# Reading mutations in an antibody against a DUF6455 protein

The target, a DUF6455 domain-containing protein from Rhodobacterales, has this sequence: MQSYQKISRHARLVEHMADALGVDLVENLMEGVLTPEELDAAVLSCTGCPNPEGCDHWLETHDDGQAEETPDYCRNAQLFRELRALARD

The starting binder is an antibody Fv: VH: EVQLVESGGGLVQPGGSLRLSCAASGFTFDDYYTHWVRQAPGKGLEWVAYINTKSRRTSYADSVKGRFTISADTSKNTAYLQMNSLRAEDTAVYYCARDPDTERDYNHFAYWGQGTLVTVSS VL: DIQMTQSPSSLSASVGDRVTITCRASQSIIILLAWYQQKPGKAPKLLIYSASELESGVPSRFSGSGSGTDFTLTISSLQPEDFATYYCQQAFLSKTTFGQGTKVEIK

Computed backbone of the complex, before any changes:
Amino acid sequence: MQSYQKISRHARLVEHMADALGVDLVENLMEGVLTPEELDAAVLSCTGCPNPEGCDHWLETHDDGQAEETPDYCRNAQLFRELRALARD
Amino acid sequence: EVQLVESGGGLVQPGGSLRLSCAASGFTFDDYYTHWVRQAPGKGLEWVAYINTKSRRTSYADSVKGRFTISADTSKNTAYLQMNSLRAEDTAVYYCARDPDTERDYNHFAYWGQGTLVTVSS
Amino acid sequence: DIQMTQSPSSLSASVGDRVTITCRASQSIIILLAWYQQKPGKAPKLLIYSASELESGVPSRFSGSGSGTDFTLTISSLQPEDFATYYCQQAFLSKTTFGQGTKVEIK
């Protein structure tokens, strides 16, 4: 698998995970809560995921924005916990 | 052969409505996102919306959110763009485009239709 | 949204010239940048994806480079059919955005 395909796939997985958790990535970037450097790092970290196919299937069943946590294998679990904790209401 | 054919463009007054169609052939429609991209006369390209036909997830550019609705009818291999509350700045050629593969979620466009012109003018 | 700024807005060149067009993103997009060619009255044609990957059927005189925020499209020896407008596009976020375009004209 070429590295560019992996980066592209995992950028989409990070976006979809944020959506599943009710985290608005664009809003967090605009407010400065999430820096562009942190988002880049999250995508690159996601390329090391042990279970990207399982993540795809998990996301298909969590498409309503109501998930409270990532799957336990998610390398970005801490980031998403922090973003959800900072959300007001 | 992959083909995308837009239709439904025309002249409409400000505040009016119009529905564009994108008829797809030559590929499995459900396996790909369908996007709308527009280009005002003499101007650059502006992404408008996408639909993931499998999950039904949609997204919109801020400039059209609340006014435009993208949808798809998989039995007809056709995507639609319902445009309401049209403004003069919505005047453009509207293209439908396909990304390379829903499994990889790429956002670049290898396949485009011929475009359909929408003119919003009093 | 991620802003994409192209330079120059237009240029004049002769057949055989080396042409360089740049694109700058308002934030890092890693390598998720595409380049398109568009001729009057036609839909855009994909040239380069993922910053440097040449689309099938595109001549090897086209090349792309860059990562992060700064990207370049190069045409090594301009041909008559290359007079067109070129656009960059960030494919990093699903809310994708395009540069304003660079028109390449015959000198």
């Amino acid at each position: 698998m070429q590295s560019y395909q992996k980066i592209s796939r995992h950028a989409r997985l990070v976006e979809h995970m944020a959506d599943a958790l009710g985290v608005d990535l664009v809003e967090n970037l605009m407010e400065g809560v999430l820096t562009p450097e942190e988002l880049d790092a999250a995508v690159l970290s996601c390329t090391g995921c042990p279970n990207p196919e399982g993540c795809d299937h998990w996301l298909e069943t969590h498409d309503d924005g109501q998930a409270e946590e990532t799957p336990d294998y998610c390398r970005n679990a801490q980031l998403f916990r922090e973003l959800r904790a900072l959300a007001r209401d | 052969e992959v083909q995308l054919v837009e239709s439904g463009g025309g002249l409409v007054q400000p505040g009016g409505s119009l529905r564009l169609s994108c008829a797809a052939s030559g590929f499995t429609f459900d396996d790909y996102y369908t996007h709308w991209v527009r280009q005002a006369p003499g101007k650059g390209l502006e992404w408008v919306a996408y639909i993931n036909t499998k999950s039904r997830r949609t997204s919109y550019a801020d400039s059209v959110k609340g006014r435009f609705t993208i949808s798809a009818d998989t039995s007809k291999n056709t995507a639609y763009l319902q445009m309401n509350s049209l403004r003069a700045e919505d005047t453009a050629v509207y293209y439908c485009a396909r990304d390379p593969d829903t499994e990889r979620d790429y956002n670049h466009f290898a396949y485009w239709g011929q475009g359909t012109l929408v003119t919003v003018s009093s | 949204d991620i802003q994409m700024t192209q330079s120059p807005s237009s240029l004049s060149a002769s057949v055989g010239d080396r042409v360089t067009i740049t694109c700058r993103a308002s934030q890092s997009i890693i390598i998720l940048l595409a380049w398109y060619q568009q001729k009057p009255g036609k839909a855009p044609k994909l040239l380069i994806y993922s910053a440097s990957e040449l689309e099938s059927g595109v001549p090897s005189r086209f090349s792309g480079s860059g990562s992060g925020t700064d990207f370049t499209l190069t045409i090594s020896s301009l041909q008559p059919e290359d007079f067109a407008t070129y656009y960059c596009q960030q494919a990093f976020l699903s809310k994708t955005t395009f540069g304003q375009g660079t028109k390449v004209e015959i000198k």

The site is largely helical. The starting light chain covers a mostly nonpolar surface formed by the target's Tyr4, Ile7, Ala11, Pro36, Leu39, Val43 and Leu44, and hydrogen-bonds to Arg12, Glu15 and Asp40. The heavy chain touches Asp19.

Heavy- and light-chain residues carry the prefixes H: and L:, and unprefixed residues belong to the target. Numbering runs sequentially along each chain. Each round is compared with its parent, the best design so far. All structures and outcomes here are computed, not measured.

## Round 1: H:Asp105→Asn

Problem: What is the predicted binding consequence of H:Asp105→Asn in CDR-H3?

Solution: Decline. The aspartate only grazes Ser8, yet with asparagine the complex cannot be modelled reliably. The mutation keeps the size and removes the charge, so attraction to the target's Arg9 and Arg12 may matter. The parent stays.

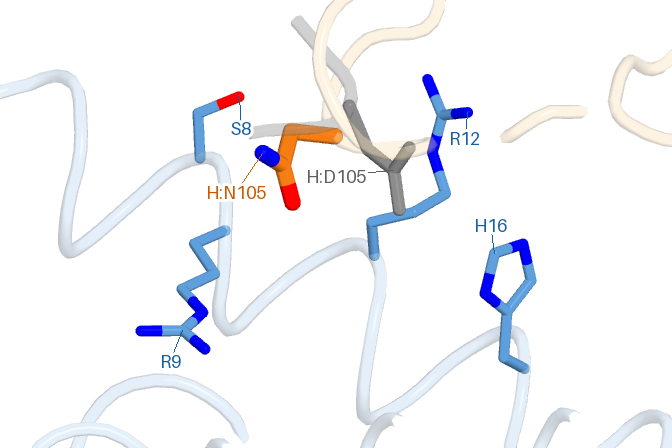
H:Asp105→Asn with Ser8, Arg9, Arg12 and His16, showing the old side chain in gray, the new in orange and target residues in blue. These views use one predicted model apiece and draw its polar contacts as dashes; the text goes by what most predictions agree on, which may be fewer bonds.

## Round 2: H:Arg104→Lys, L:Ala91→Gly and L:Ser94→Arg

Problem: Do H:Arg104→Lys in CDR-H3 and L:Ala91→Gly and L:Ser94→Arg in CDR-L3 together compromise predicted recognition?

Solution: Yes, severely, and no dependable binding geometry emerges. In the parent, H:Arg104 skims Met1, Gln5, Ser8, Arg9 and Arg12. The L:Ala91 backbone hydrogen-bonds to Arg12, and L:Ser94 bonds to Glu15 through backbone and side chain. Glycine may loosen the loop and arginine may crowd it, but no mutation can be blamed individually. All are dropped.

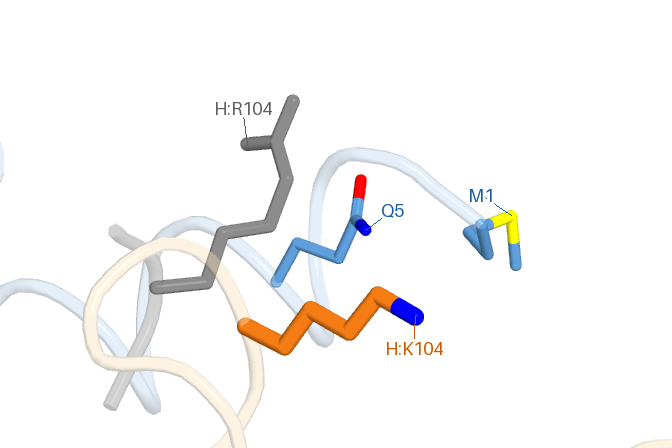
H:Arg104→Lys with the target's Met1 and Gln5.

## Round 3: H:Asp99→Glu

Problem: What does H:Asp99→Glu in CDR-H3 do to predicted affinity?

Solution: It raises it. Aspartate has no stable contact with the target, whereas glutamate forms a salt bridge with Arg12. The extra methylene probably brings the same negative charge within reach. This variant becomes the parent.

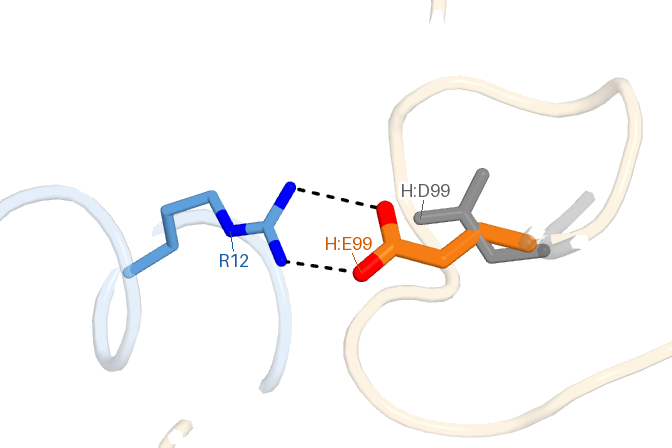
H:Asp99→Glu with the target's Arg12.

## Round 4: H:Asn107→Arg

Problem: Briefly, what is the predicted binding consequence of H:Asn107→Arg in CDR-H3?

Solution: Steep decline. Asparagine hydrogen-bonds to Arg12, while the arginine variant has no trustworthy placement on the target. A long, positive side chain beside Arg12 may be hard to accommodate in this parent, which is retained.

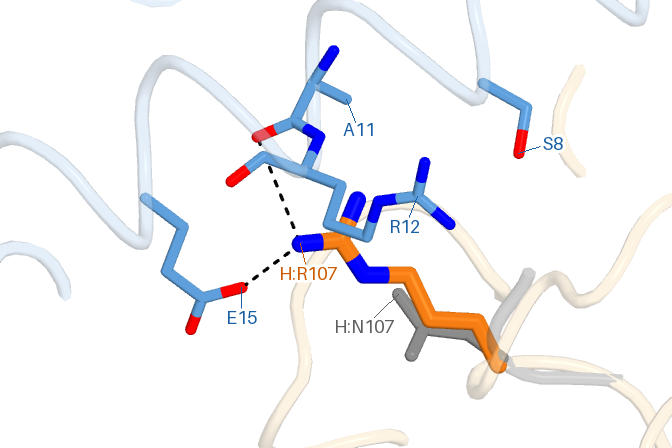
H:Asn107→Arg with Ser8, Ala11, Arg12 and Glu15.

## Round 5: H:Arg57→Tyr

Problem: Does H:Arg57→Tyr in CDR-H2 compromise predicted recognition?

Solution: Yes, it does. Arginine only brushes Asp19 and Asp63. Tyrosine rests against Asp19 and hydrogen-bonds to it, and H:Asp105 gains contact with Gln5. These added contacts do not explain the decline, and the mutation is dropped.

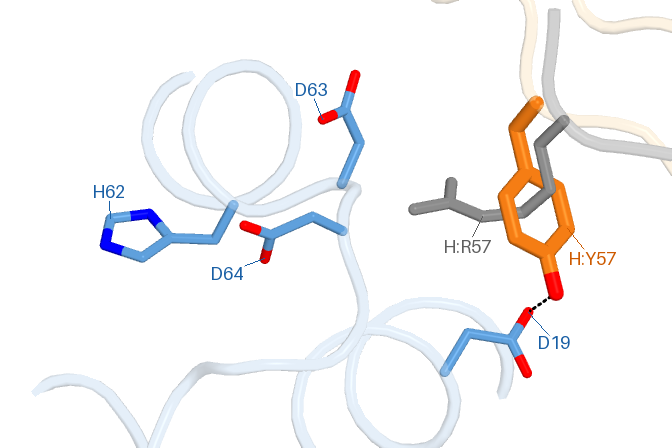
H:Arg57→Tyr with Asp19, His62, Asp63 and Asp64.

## Round 6: L:Glu53→Ile

Problem: What does L:Glu53→Ile in CDR-L2 do to predicted affinity?

Solution: It leaves it about the same. Both side chains lie against Tyr4, suggesting that the ring accepts either glutamate's methylenes or a wholly nonpolar neighbour. The parent keeps glutamate.

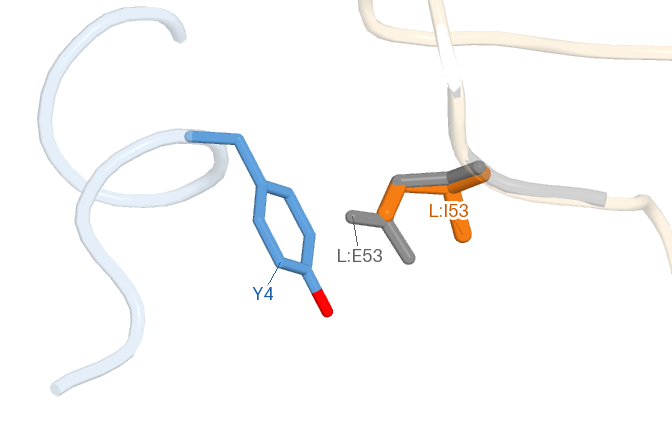
L:Glu53→Ile with the target's Tyr4.

## Round 7: H:Tyr33→His, H:Ser55→Val and L:Ile31→Phe

Problem: Briefly, what is the predicted consequence of combining H:Tyr33→His in CDR-H1, H:Ser55→Val in CDR-H2 and L:Ile31→Phe in CDR-L1?

Solution: Sharp decline, with the docking left uncertain. In the parent, H:Tyr33 leans on Arg12 and hydrogen-bonds to His16, H:Ser55 grazes Asp63, and L:Ile31 fits against Tyr4 and Ile7. Histidine may fall short or phenylalanine may be too bulky, but their effects cannot be separated from each other or from the valine's. None is kept.

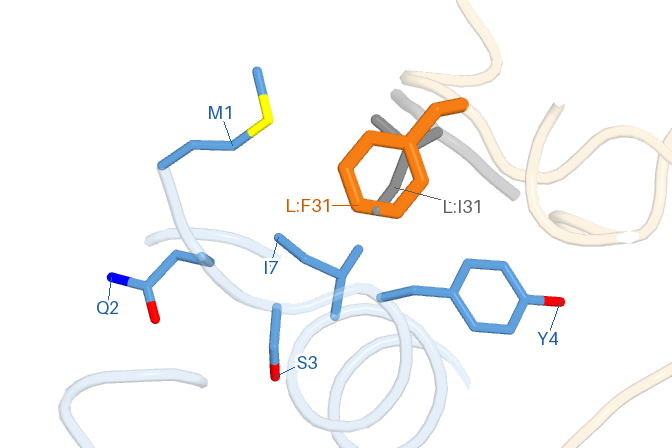
L:Ile31→Phe with Met1, Gln2, Ser3, Tyr4 and Ile7.

## Round 8: H:Asp105→Phe

Problem: Does H:Asp105→Phe in CDR-H3 compromise predicted recognition?

Solution: Yes, greatly. Aspartate makes only glancing contact with Ser8, but phenylalanine leaves no credible model of the complex. Like asparagine it removes the charge, and its bulk in polar surroundings may add to the cost. The parent stands.

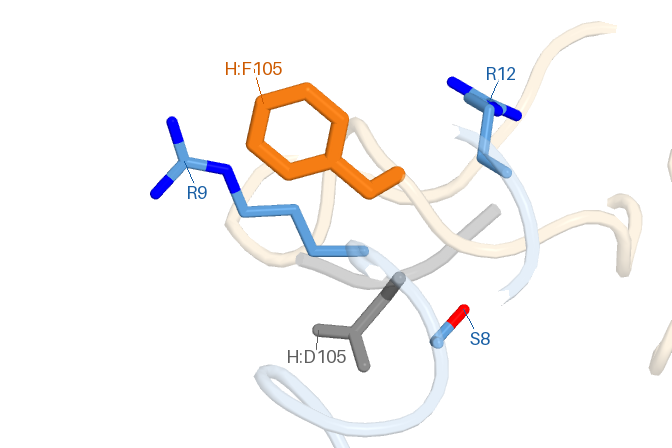
H:Asp105→Phe with Ser8, Arg9 and Arg12.

## Round 9: L:Phe92→Tyr

Problem: What does L:Phe92→Tyr in CDR-L3 do to predicted affinity?

Solution: It raises it. The ring stays against Ala11, Leu39 and Val43, and tyrosine adds hydrogen bonds to the side chain and backbone of Asp40. A close approach between the positive H:Arg104 and Arg9 also disappears. The likely benefit is a hydroxyl that finds a polar partner without sacrificing nonpolar contact. This is the new parent.

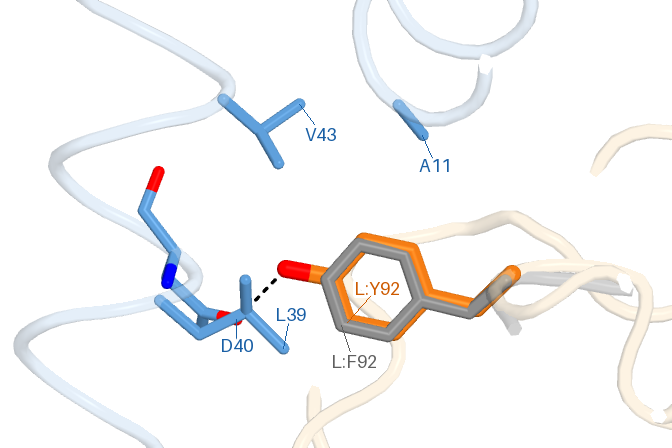
L:Phe92→Tyr with Ala11, Leu39, Asp40 and Val43.

## Round 10: H:Arg57→Tyr

Problem: What is the predicted binding consequence of H:Arg57→Tyr in the current parent?

Solution: Decline. Arginine now forms a salt bridge with Asp19. Tyrosine replaces it with a hydrogen bond and lies against His16 and Asp19, while L:Tyr92 loses its bond to the Asp40 backbone. The ring may shift the binder unfavorably. Arginine stays.

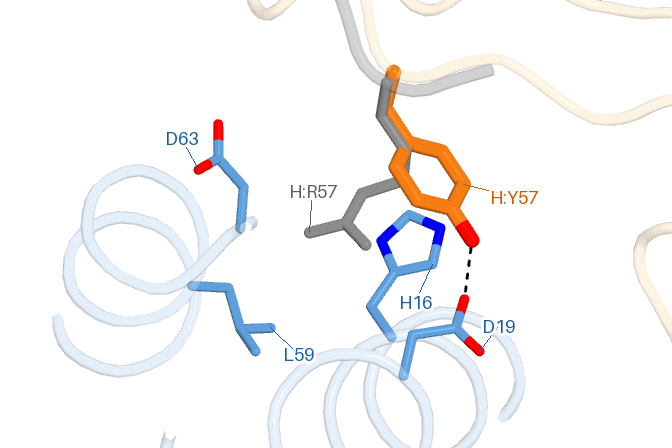
H:Arg57→Tyr with His16, Asp19, Leu59 and Asp63.

## Round 11: L:Gln27→Phe

Problem: Does L:Gln27→Phe in CDR-L1 compromise predicted recognition?

Solution: No, it is essentially unaffected. Glutamine touches Pro36, and phenylalanine reaches Leu29 as well. Elsewhere, H:Ser55 meets Glu60, L:Ser94 hydrogen-bonds to Arg12, and H:Arg57 trades its Asp19 salt bridge for a bond to the Leu59 backbone. L:Ile30 loses Ile7 and Leu44. Gains and losses seem to cancel, and the parent remains.

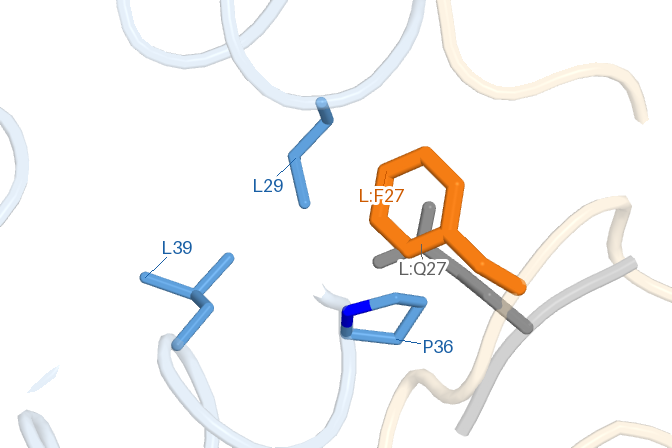
L:Gln27→Phe with Leu29, Pro36 and Leu39.

## Round 12: H:Ser55→Thr

Problem: What does H:Ser55→Thr in CDR-H2 do to predicted affinity?

Solution: It leaves it roughly unchanged. Either residue just brushes Asp63, so the added methyl apparently has little to engage. The parent keeps serine.

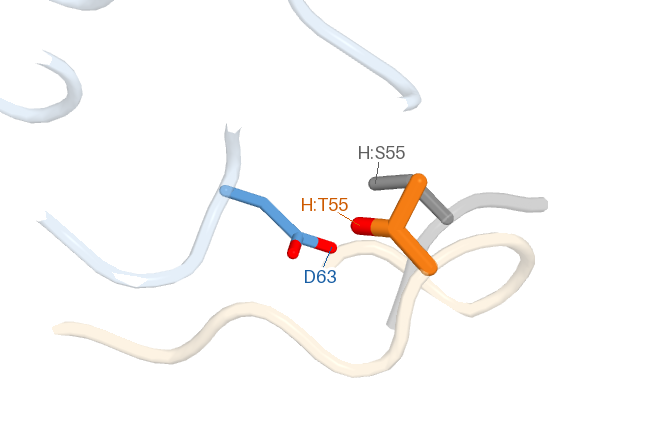
H:Ser55→Thr with the target's Asp63.

## Round 13: H:Arg57→Leu

Problem: What is the predicted binding consequence of H:Arg57→Leu in CDR-H2?

Solution: Decline. The salt bridge with Asp19 gives way to leucine resting on Asp63. A sizeable nonpolar group probably makes a poor neighbour for a carboxylate. The mutation is discarded.

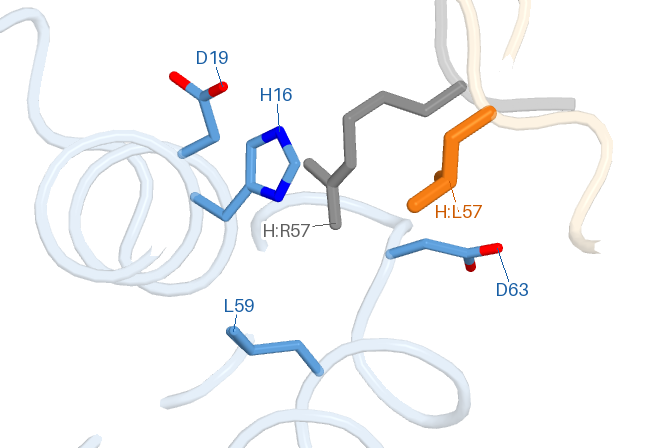
H:Arg57→Leu with His16, Asp19, Leu59 and Asp63.

## Round 14: H:Arg57→Thr

Problem: Does H:Arg57→Thr in CDR-H2 compromise predicted recognition?

Solution: No, it is about the same. Threonine gives up the Asp19 salt bridge and makes no lasting contact of its own. The bridge therefore seems dispensable, and the trouble with leucine and tyrosine more likely lies in the bulk they bring to this acidic patch. The parent is unchanged.

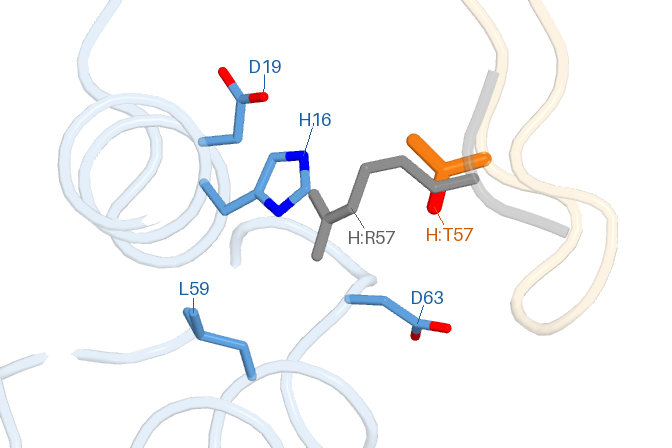
H:Arg57→Thr with His16, Asp19, Leu59 and Asp63.

## Round 15: H:Ser55→Thr, H:Asn107→Arg and L:Glu53→Ile

Problem: What do H:Ser55→Thr, H:Asn107→Arg and L:Glu53→Ile together do to predicted affinity?

Solution: They raise it, and all pass into the new parent. H:Arg107 exchanges asparagine's hydrogen bond to Arg12 for a salt bridge with Glu15, lying against Arg12 despite their like charges. L:Ile53 meets Tyr4, which glutamate no longer steadily touches in the parent. H:Thr55 grazes Glu60 as well as Asp63.

Other contacts rearrange. H:Lys54 gains a salt bridge with Glu60, the H:Arg104 backbone bonds to Arg12, and H:Asp105 bonds to Gln5. H:Tyr106 loses contact with Arg9 and Arg12, along with its backbone bond to Ser8.

Singly, the threonine and isoleucine are about neutral and the arginine is strongly unfavorable, although the last two were tried before L:Tyr92 arrived. The gain appears to depend on context and cannot be credited to one mutation.

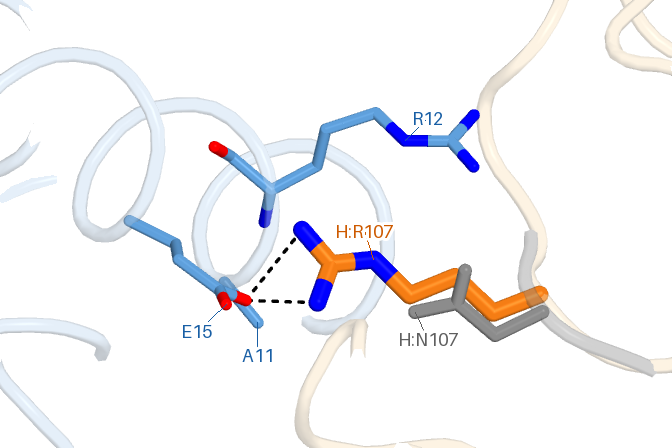
H:Asn107→Arg with Ala11, Arg12 and Glu15.

## Round 16: H:Asp105→Phe

Problem: Briefly, what is the predicted binding consequence of H:Asp105→Phe in the current parent?

Solution: Severe decline. Aspartate now nestles against Gln5 and Arg9 and hydrogen-bonds to Gln5, while its backbone bonds to Ser8 and the Arg9 backbone. With phenylalanine, the binder's placement is again unresolved. A large, uncharged ring probably cannot fit this polar network, and aspartate stays.

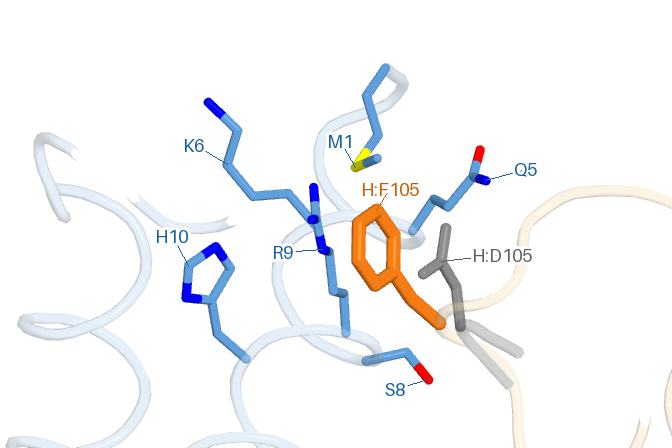
H:Asp105→Phe laid onto the parent's pose, with Met1, Gln5, Lys6, Ser8, Arg9 and His10.

## Round 17: H:Arg57→Tyr

Problem: Does H:Arg57→Tyr compromise predicted recognition in the current parent?

Solution: Yes, it does. Arginine here lies against His16, whereas tyrosine contacts and hydrogen-bonds to Asp19. That bond accompanies a decline in every parent tested, and the contacts alone do not say why. The mutation is dropped.

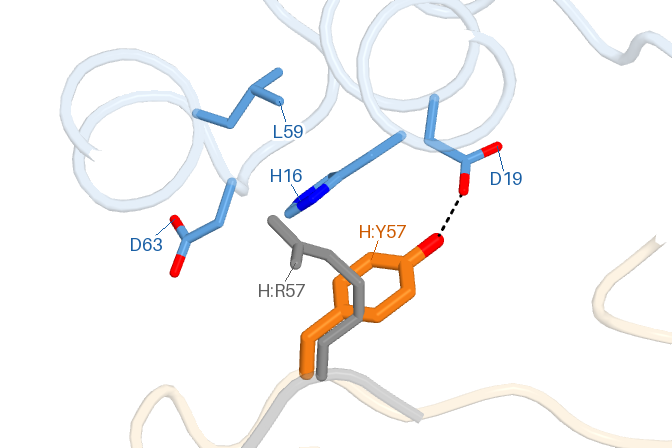
H:Arg57→Tyr with His16, Asp19, Leu59 and Asp63.

## The final design

The best design overall comes from round 15: VH: EVQLVESGGGLVQPGGSLRLSCAASGFTFDDYYTHWVRQAPGKGLEWVAYINTKTRRTSYADSVKGRFTISADTSKNTAYLQMNSLRAEDTAVYYCAREPDTERDYRHFAYWGQGTLVTVSS VL: DIQMTQSPSSLSASVGDRVTITCRASQSIIILLAWYQQKPGKAPKLLIYSASILESGVPSRFSGSGSGTDFTLTISSLQPEDFATYYCQQAYLSKTTFGQGTKVEIK

It carries H:Ser55→Thr, H:Asp99→Glu, H:Asn107→Arg, L:Glu53→Ile and L:Phe92→Tyr. Its predicted binding is far better than that of the starting design, and its interface is modelled with confidence.

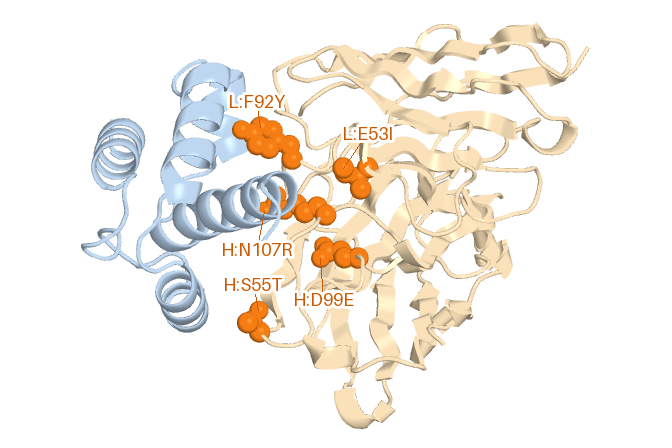
The whole final complex, with the target in pale blue, the binder in pale orange and side chains that differ from the start as orange spheres.

## What this target wants

Around Gln5, Arg9 and Arg12, the predictions favor well-placed acids: glutamate at H:99, long enough to reach Arg12, and small, charged aspartate at H:105. H:Tyr33 also rests on Arg12. Nearby Glu15 pairs with L:Ser94 and H:Arg107, though that arginine is favored only in the final combination.

On the nonpolar surface, the predictions favor tyrosine at L:92, with its ring against Ala11, Leu39 and Val43 and its hydroxyl toward Asp40. In the final model, L:Ser28 also bonds to Asp40, L:Ile30 and L:Leu32 cover Ile7, and L:Ile31, L:Tyr49, L:Ser50, L:Ile53 and H:Tyr106 surround Tyr4. At the acidic edge, H:Lys54 pairs with Glu60, and H:57 does best with arginine or small, polar threonine.

The predictions disfavor asparagine or phenylalanine at H:105, tyrosine or leucine at H:57, and the combinations in rounds 2 and 7. Substitutions tried singly at L:27, L:53 and H:55 change little, a reminder that an extra contact need not improve predicted binding.